# Designing a minibinder against bacterial S23 ribosomal protein

The starting design is a 71-residue helical minibinder that rests its first two helices against helices of the bacterial S23 ribosomal protein.

Starting design: SALEDYRDLADYLEEMIDEAEPDQFGFVYAAIQVITQLVKDDEDLTEEEADEVYERLERLKNKFIRKVRAN

Target: MAGKGEIKSYRDLLIWQKGMELAKRVYTLTRVFPNDERFGLTAQMRRAAVSVPSNIAEGQARHGRLEFVHFLSHAEGSLAEVDTQLTLAVELGYCRPCDADRSLVTVAELQKMLASLRGKLAGRLTLHHEPTAALVPSH

Binder helix 1 faces target Y27, R31, R38, R46 and R47. Helix 2 crosses the surface around target M20 and S54, and the loop after it reaches target R31. All structures here are computed, and each effect is judged from the modelled interface, with nothing measured in a lab.

Each round makes substitutions in the incumbent, the best binder so far.

## Round 1

Problem: What does D8G do in helix 1?

Solution: Predicted affinity falls. Binder D8 forms a salt bridge with target R38, and the glycine variant cannot be placed with confidence. Losing the charge is a likely cause, and glycine may also loosen the helix. The incumbent stays.

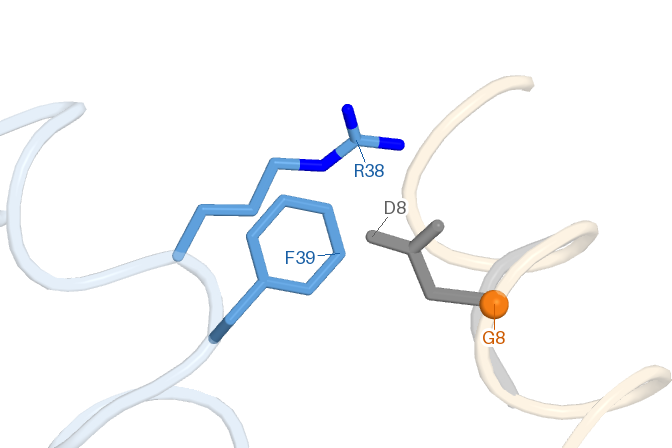
D8G near target R38 and F39, with the old side chain gray, the new orange and target residues blue. In every panel, a dashed line is a polar contact in that particular model; the description keeps to bonds found in a majority of the models.

## Round 2

Problem: How do G26A and L38A fare together in helix 2?

Solution: Predicted affinity falls sharply. Binder G26 only grazes target E58, whereas L38 nestles against target M20, A23, K24 and Y27. The variant has no reliable pose and is dropped. Lost leucine packing is the likelier cause, though neither substitution is isolated.

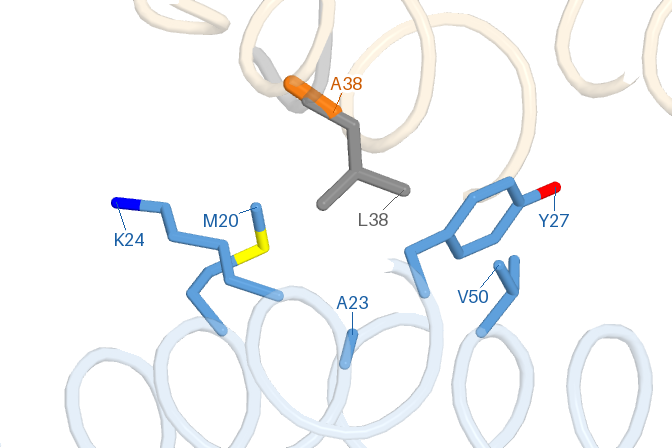
L38A laid onto the earlier pose, near target M20, A23, K24 and Y27.

## Round 3

Problem: What follows from D8V?

Solution: Predicted affinity falls, so D8 stays. As with glycine, the binder's placement becomes uncertain. Neither replacement can pair with the charge of target R38, which suggests that the salt bridge matters.

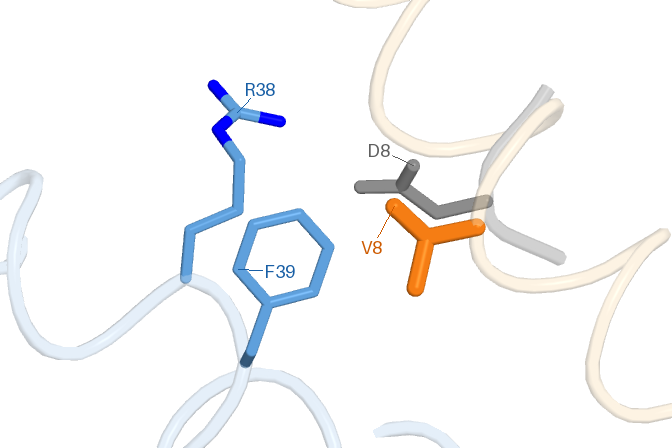
D8V beside target R38 and F39.

## Round 4

Problem: What happens when A2S in helix 1 accompanies G26A?

Solution: The pair lowers predicted affinity and is discarded. Binder A2 and G26 merely brush target R31 and E58, respectively, yet the variant finds no dependable pose. Such faint contacts do not explain the loss.

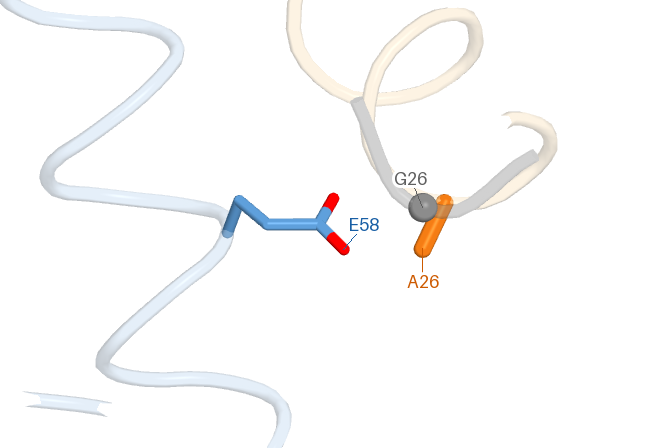
G26A beside target E58.

## Round 5

Problem: How does the design respond to F27N and Q33Y in helix 2?

Solution: Predicted affinity falls steeply. Binder F27 lies against target S51, S54 and N55 and makes a backbone hydrogen bond with target E58, while Q33 skims target Y10 and R11. The variant docks uncertainly, perhaps for want of the phenyl ring, though the bulky tyrosine could contribute. Neither substitution is kept.

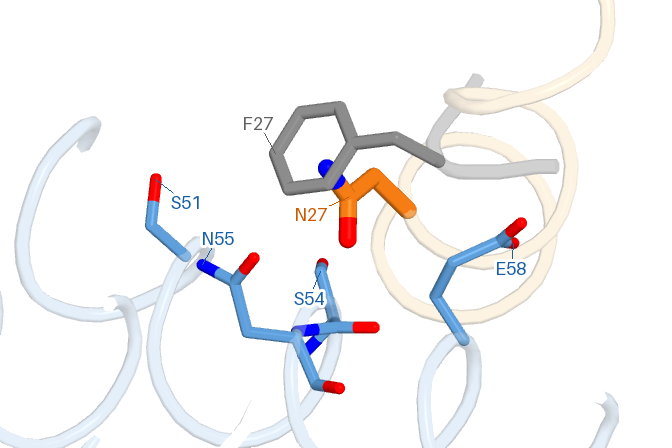
F27N near target S51, S54, N55 and E58.

## Round 6

Problem: What is the effect of A31I in helix 2?

Solution: Predicted affinity holds about level. Isoleucine presses on target S54, which alanine hardly reaches, but binder F27 loses contact with target S51. The gain and loss may cancel, and A31 stays.

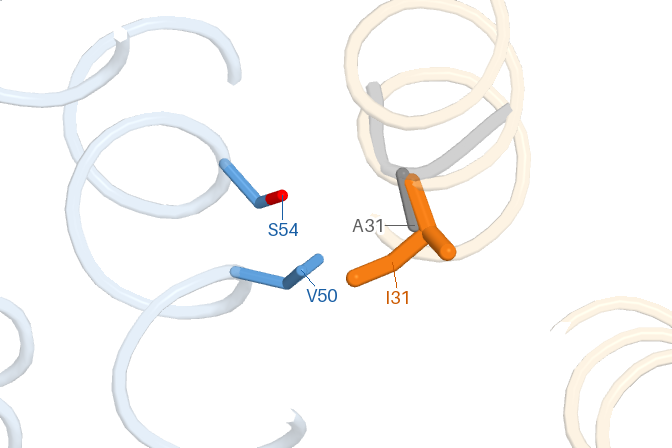
A31I beside target V50 and S54.

## Round 7

Problem: What comes of E4Q in helix 1 with D44Q in the loop?

Solution: Predicted affinity rises, and both join the incumbent. Binder Q4 rests against target R38, which E4 scarcely meets, while position 44 trades its salt bridge with target R31 for packing. Glutamine may lie well along these arginines, but the credit cannot be divided.

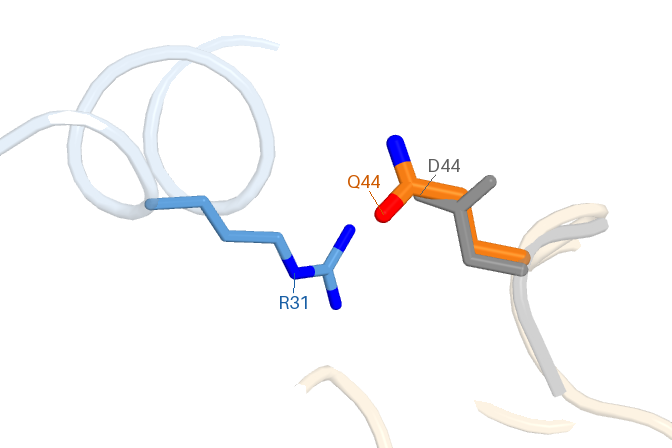
D44Q beside target R31.

## Round 8

Problem: Where do V34A and L38M, both in helix 2, leave the design?

Solution: There is a large fall in predicted affinity. Binder V34 covers target M20, P53 and S54, next to the patch under binder L38. The variant has no trustworthy pose and is set aside. Shrinking one side chain while making the other more flexible plausibly disrupts their shared hydrophobic packing.

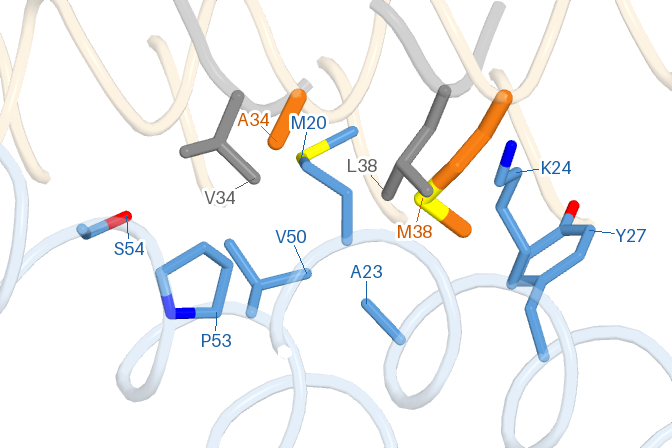
V34A and L38M near target M20, A23, K24, Y27, P53 and S54.

## Round 9

Problem: How does A31T fare?

Solution: Predicted affinity rises, and T31 is carried forward. Alanine's marginal contact with target S54 becomes a hydrogen bond. Since isoleucine brings no net gain here, threonine's hydroxyl probably matters more than its added bulk.

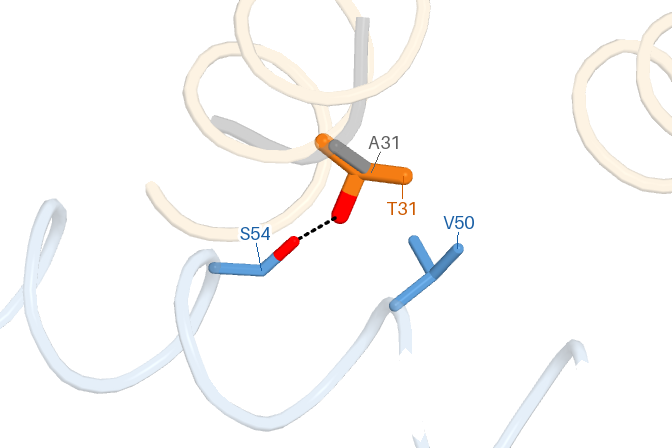
A31T beside target V50 and S54.

## Round 10

Problem: What does D42E do in the loop?

Solution: It raises predicted affinity and enters the incumbent. Both acids form a salt bridge with target R31, so the contact type does not explain the gain. Glutamate's extra methylene may allow a more comfortable reach.

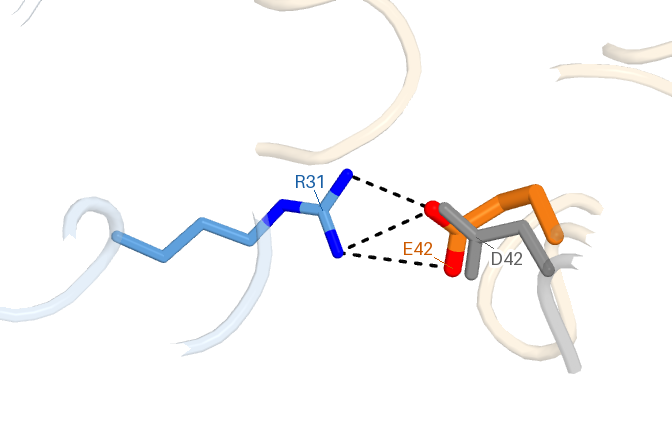
D42E beside target R31.

## Round 11

Problem: What results from combining D8N and E42D?

Solution: Predicted affinity falls sharply, so the incumbent stands. Binder N8 leans on target F39 instead of pairing with target R38. D42 still bridges to target R31 but reverses the previous improvement. Binder Q4, F27 and V34 lose packing on target R38, S51 and S54, respectively. A new backbone hydrogen bond between binder D23 and target R62, and renewed packing of binder Q44 on target R31, evidently do not compensate.

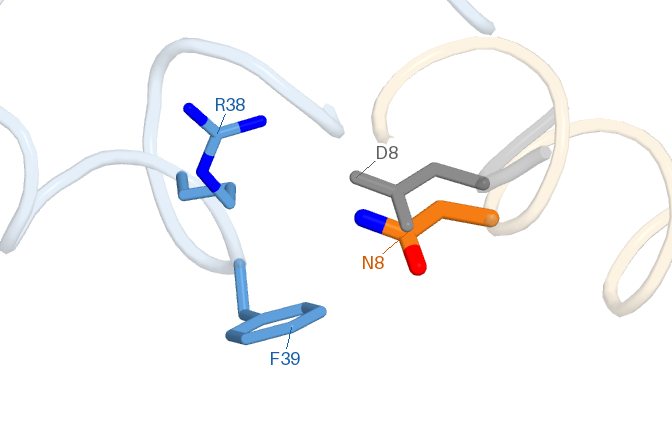
D8N beside target R38 and F39.

## Round 12

Problem: What if D8N is paired with A2S?

Solution: Predicted affinity again falls a long way, and neither is kept. Binder position 2 remains at the fringe of target R31, while N8 only brushes target R38 and F39. The missing salt bridge is the likeliest cause, since asparagine resembles aspartate in size but lacks its charge.

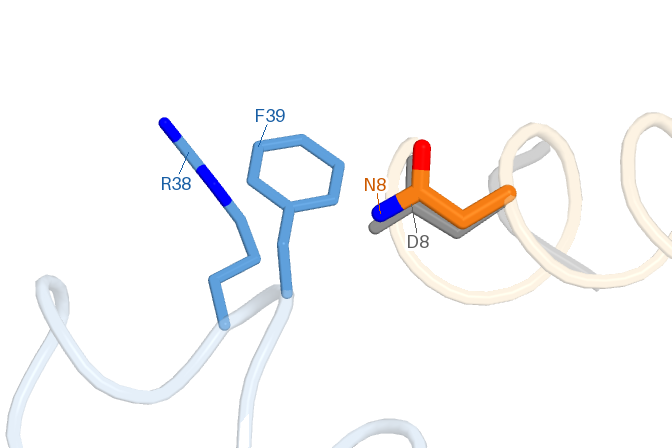
D8N near target R38 and F39.

## Round 13

Problem: What is the effect of F27Q?

Solution: Predicted affinity falls, so F27 remains. Glutamine preserves the backbone hydrogen bond with target E58 but loses the packing against target S51, S54 and N55. Although those residues are polar, a broad ring appears to suit them better than an amide.

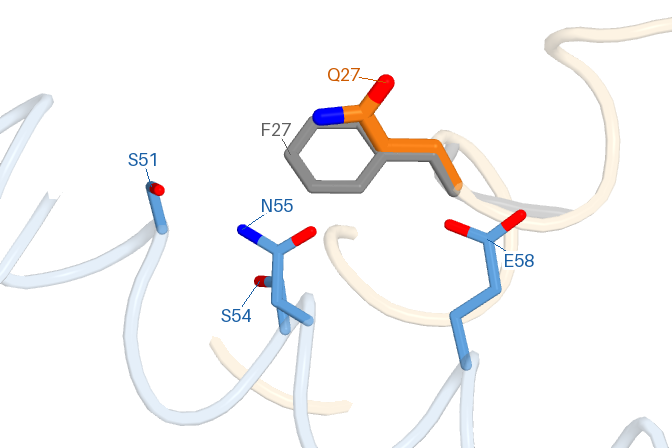
F27Q near target S51, S54, N55 and E58.

## Round 14

Problem: How do D5N in helix 1 and Q33N in helix 2 fare?

Solution: Predicted affinity drops steeply, and both are discarded. Binder N5 still lies against target Y27 and R46, but the salt bridges with target R31 and R46 give way to a hydrogen bond with R46. Position 33 switches from packing to hydrogen bonding with target Y10. The lost charge probably dominates, though D5N is not tested alone.

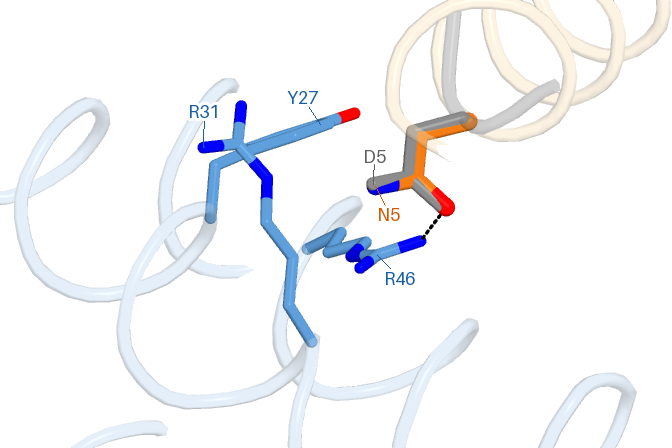
D5N among target Y27, R31 and R46.

## Round 15

Problem: What follows from D5V with the loop substitution E21H?

Solution: A large fall in predicted affinity leaves the incumbent in place. Binder E21 has no consistent target contact, and the variant cannot be positioned reliably. Suspicion rests mainly on valine, which cannot replace the charge pairing of D5 with target R31 and R46.

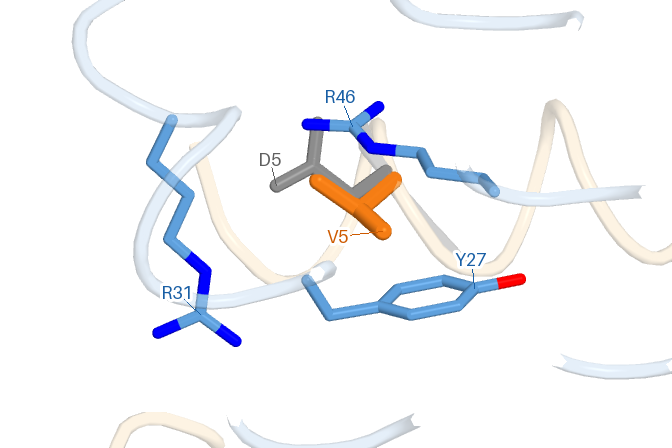
D5V among target Y27, R31 and R46.

## Round 16

Problem: What does E47K do in helix 3?

Solution: Predicted affinity is essentially unchanged. Neither side chain makes lasting contact with the target, which probably explains why reversing the charge matters so little. E47 stays.

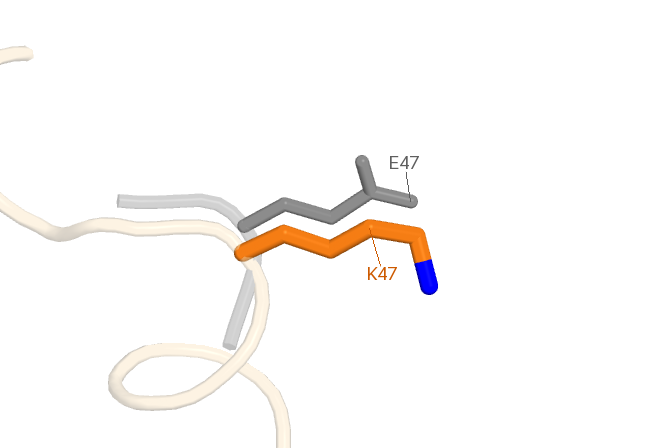
E47K, with no target residue near enough to draw.

## Round 17

Problem: What comes of Y6K in helix 1 with Y29R in helix 2?

Solution: Predicted affinity rises, and both are adopted. Their own contacts do not explain it: K6 puts a like charge near target R31, which Y6 only grazes, and position 29 has no steady partner before or after. Binder E15, however, gains a salt bridge with target R47, so the benefit may be indirect.

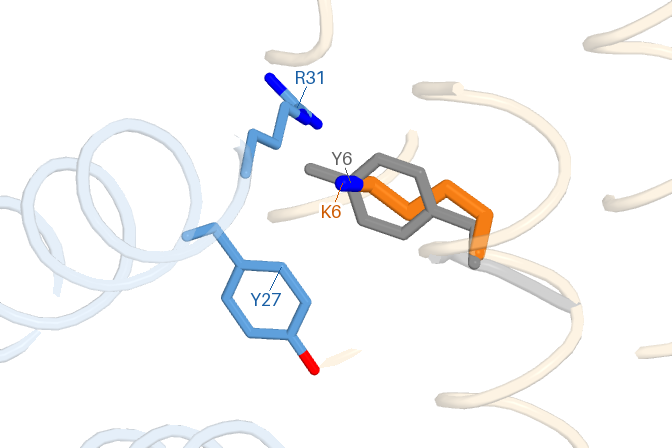
Y6K beside target Y27 and R31.

## Round 18

Problem: How does the design respond to D8N and L9I in helix 1?

Solution: Predicted affinity falls, and neither is retained. Binder I9 meets target Y27 as leucine does, but N8 gives up the salt bridge with target R38, and binder Q4 loses its packing there. This again points to the charge at position 8.

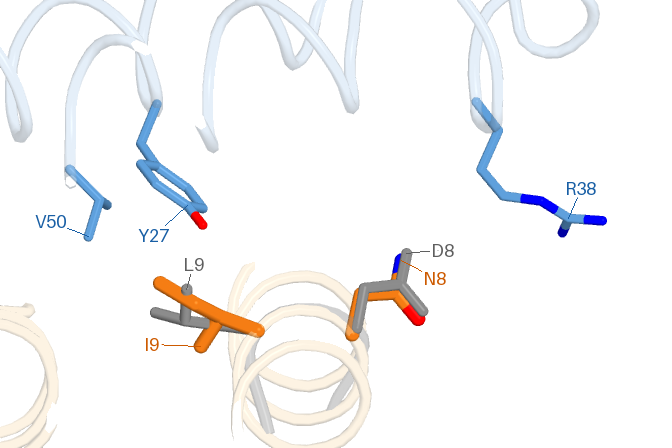
D8N and L9I near target Y27, R38 and V50.

## Round 19

Problem: What happens with L38I and D41M in helix 2?

Solution: Predicted affinity falls, so the incumbent stays. Binder L38 sits against target M20 and A23, whereas isoleucine, branching nearer the backbone, hardly reaches them or target V50. M41 keeps the packing on target K24 but loses the salt bridge, and binder F27 slips off target S51. Either substitution could be responsible.

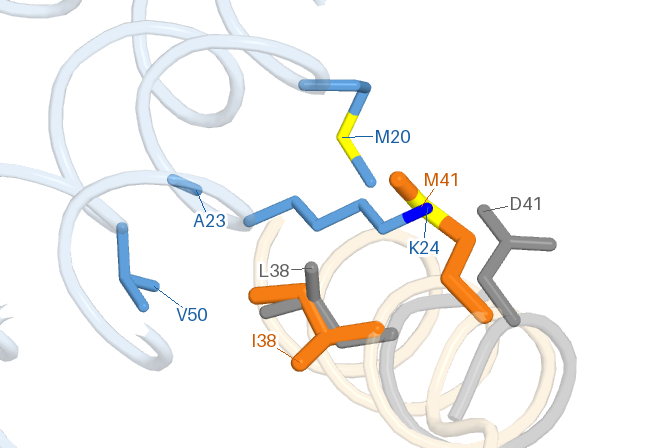
L38I and D41M near target M20, A23, K24 and V50.

## The final design

The best design is the incumbent from round 17, carrying E4Q, Y6K, Y29R, A31T, D42E and D44Q. Its predicted affinity is far above that of the start, and its interface is modelled with confidence.

Final design: SALQDKRDLADYLEEMIDEAEPDQFGFVRATIQVITQLVKDEEQLTEEEADEVYERLERLKNKFIRKVRAN

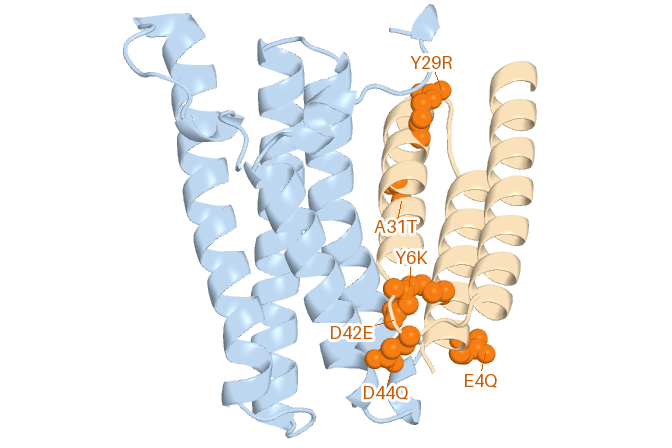
The final complex, with the target pale blue, the binder pale orange and side chains that differ from the start as orange spheres.

## What this target wants

The predictions favor acidic side chains facing the target's arginines: binder D5 against R31 and R46, D8 against R38, and glutamate over aspartate at 42 against R31. Binder E15 and D41 add salt bridges with target R47 and K24, although their individual worth is untested. Not every acid is needed, since glutamines at 4 and 44 are favored as a pair.

On helix 2, the predictions favor close hydrophobic packing, with binder F27 over target S51, S54 and N55, and binder V34 and L38 around target M20. Position 31 does best with threonine, whose hydroxyl can hydrogen bond to target S54. Binder K6 and R29 are favored together, for unclear reasons.

The predictions argue against neutralizing binder position 5 or 8, replacing the ring at 27 with an amide, or shrinking or reshaping 34 and 38. The evidence is firmest at 8 and 27, where single substitutions lower predicted affinity.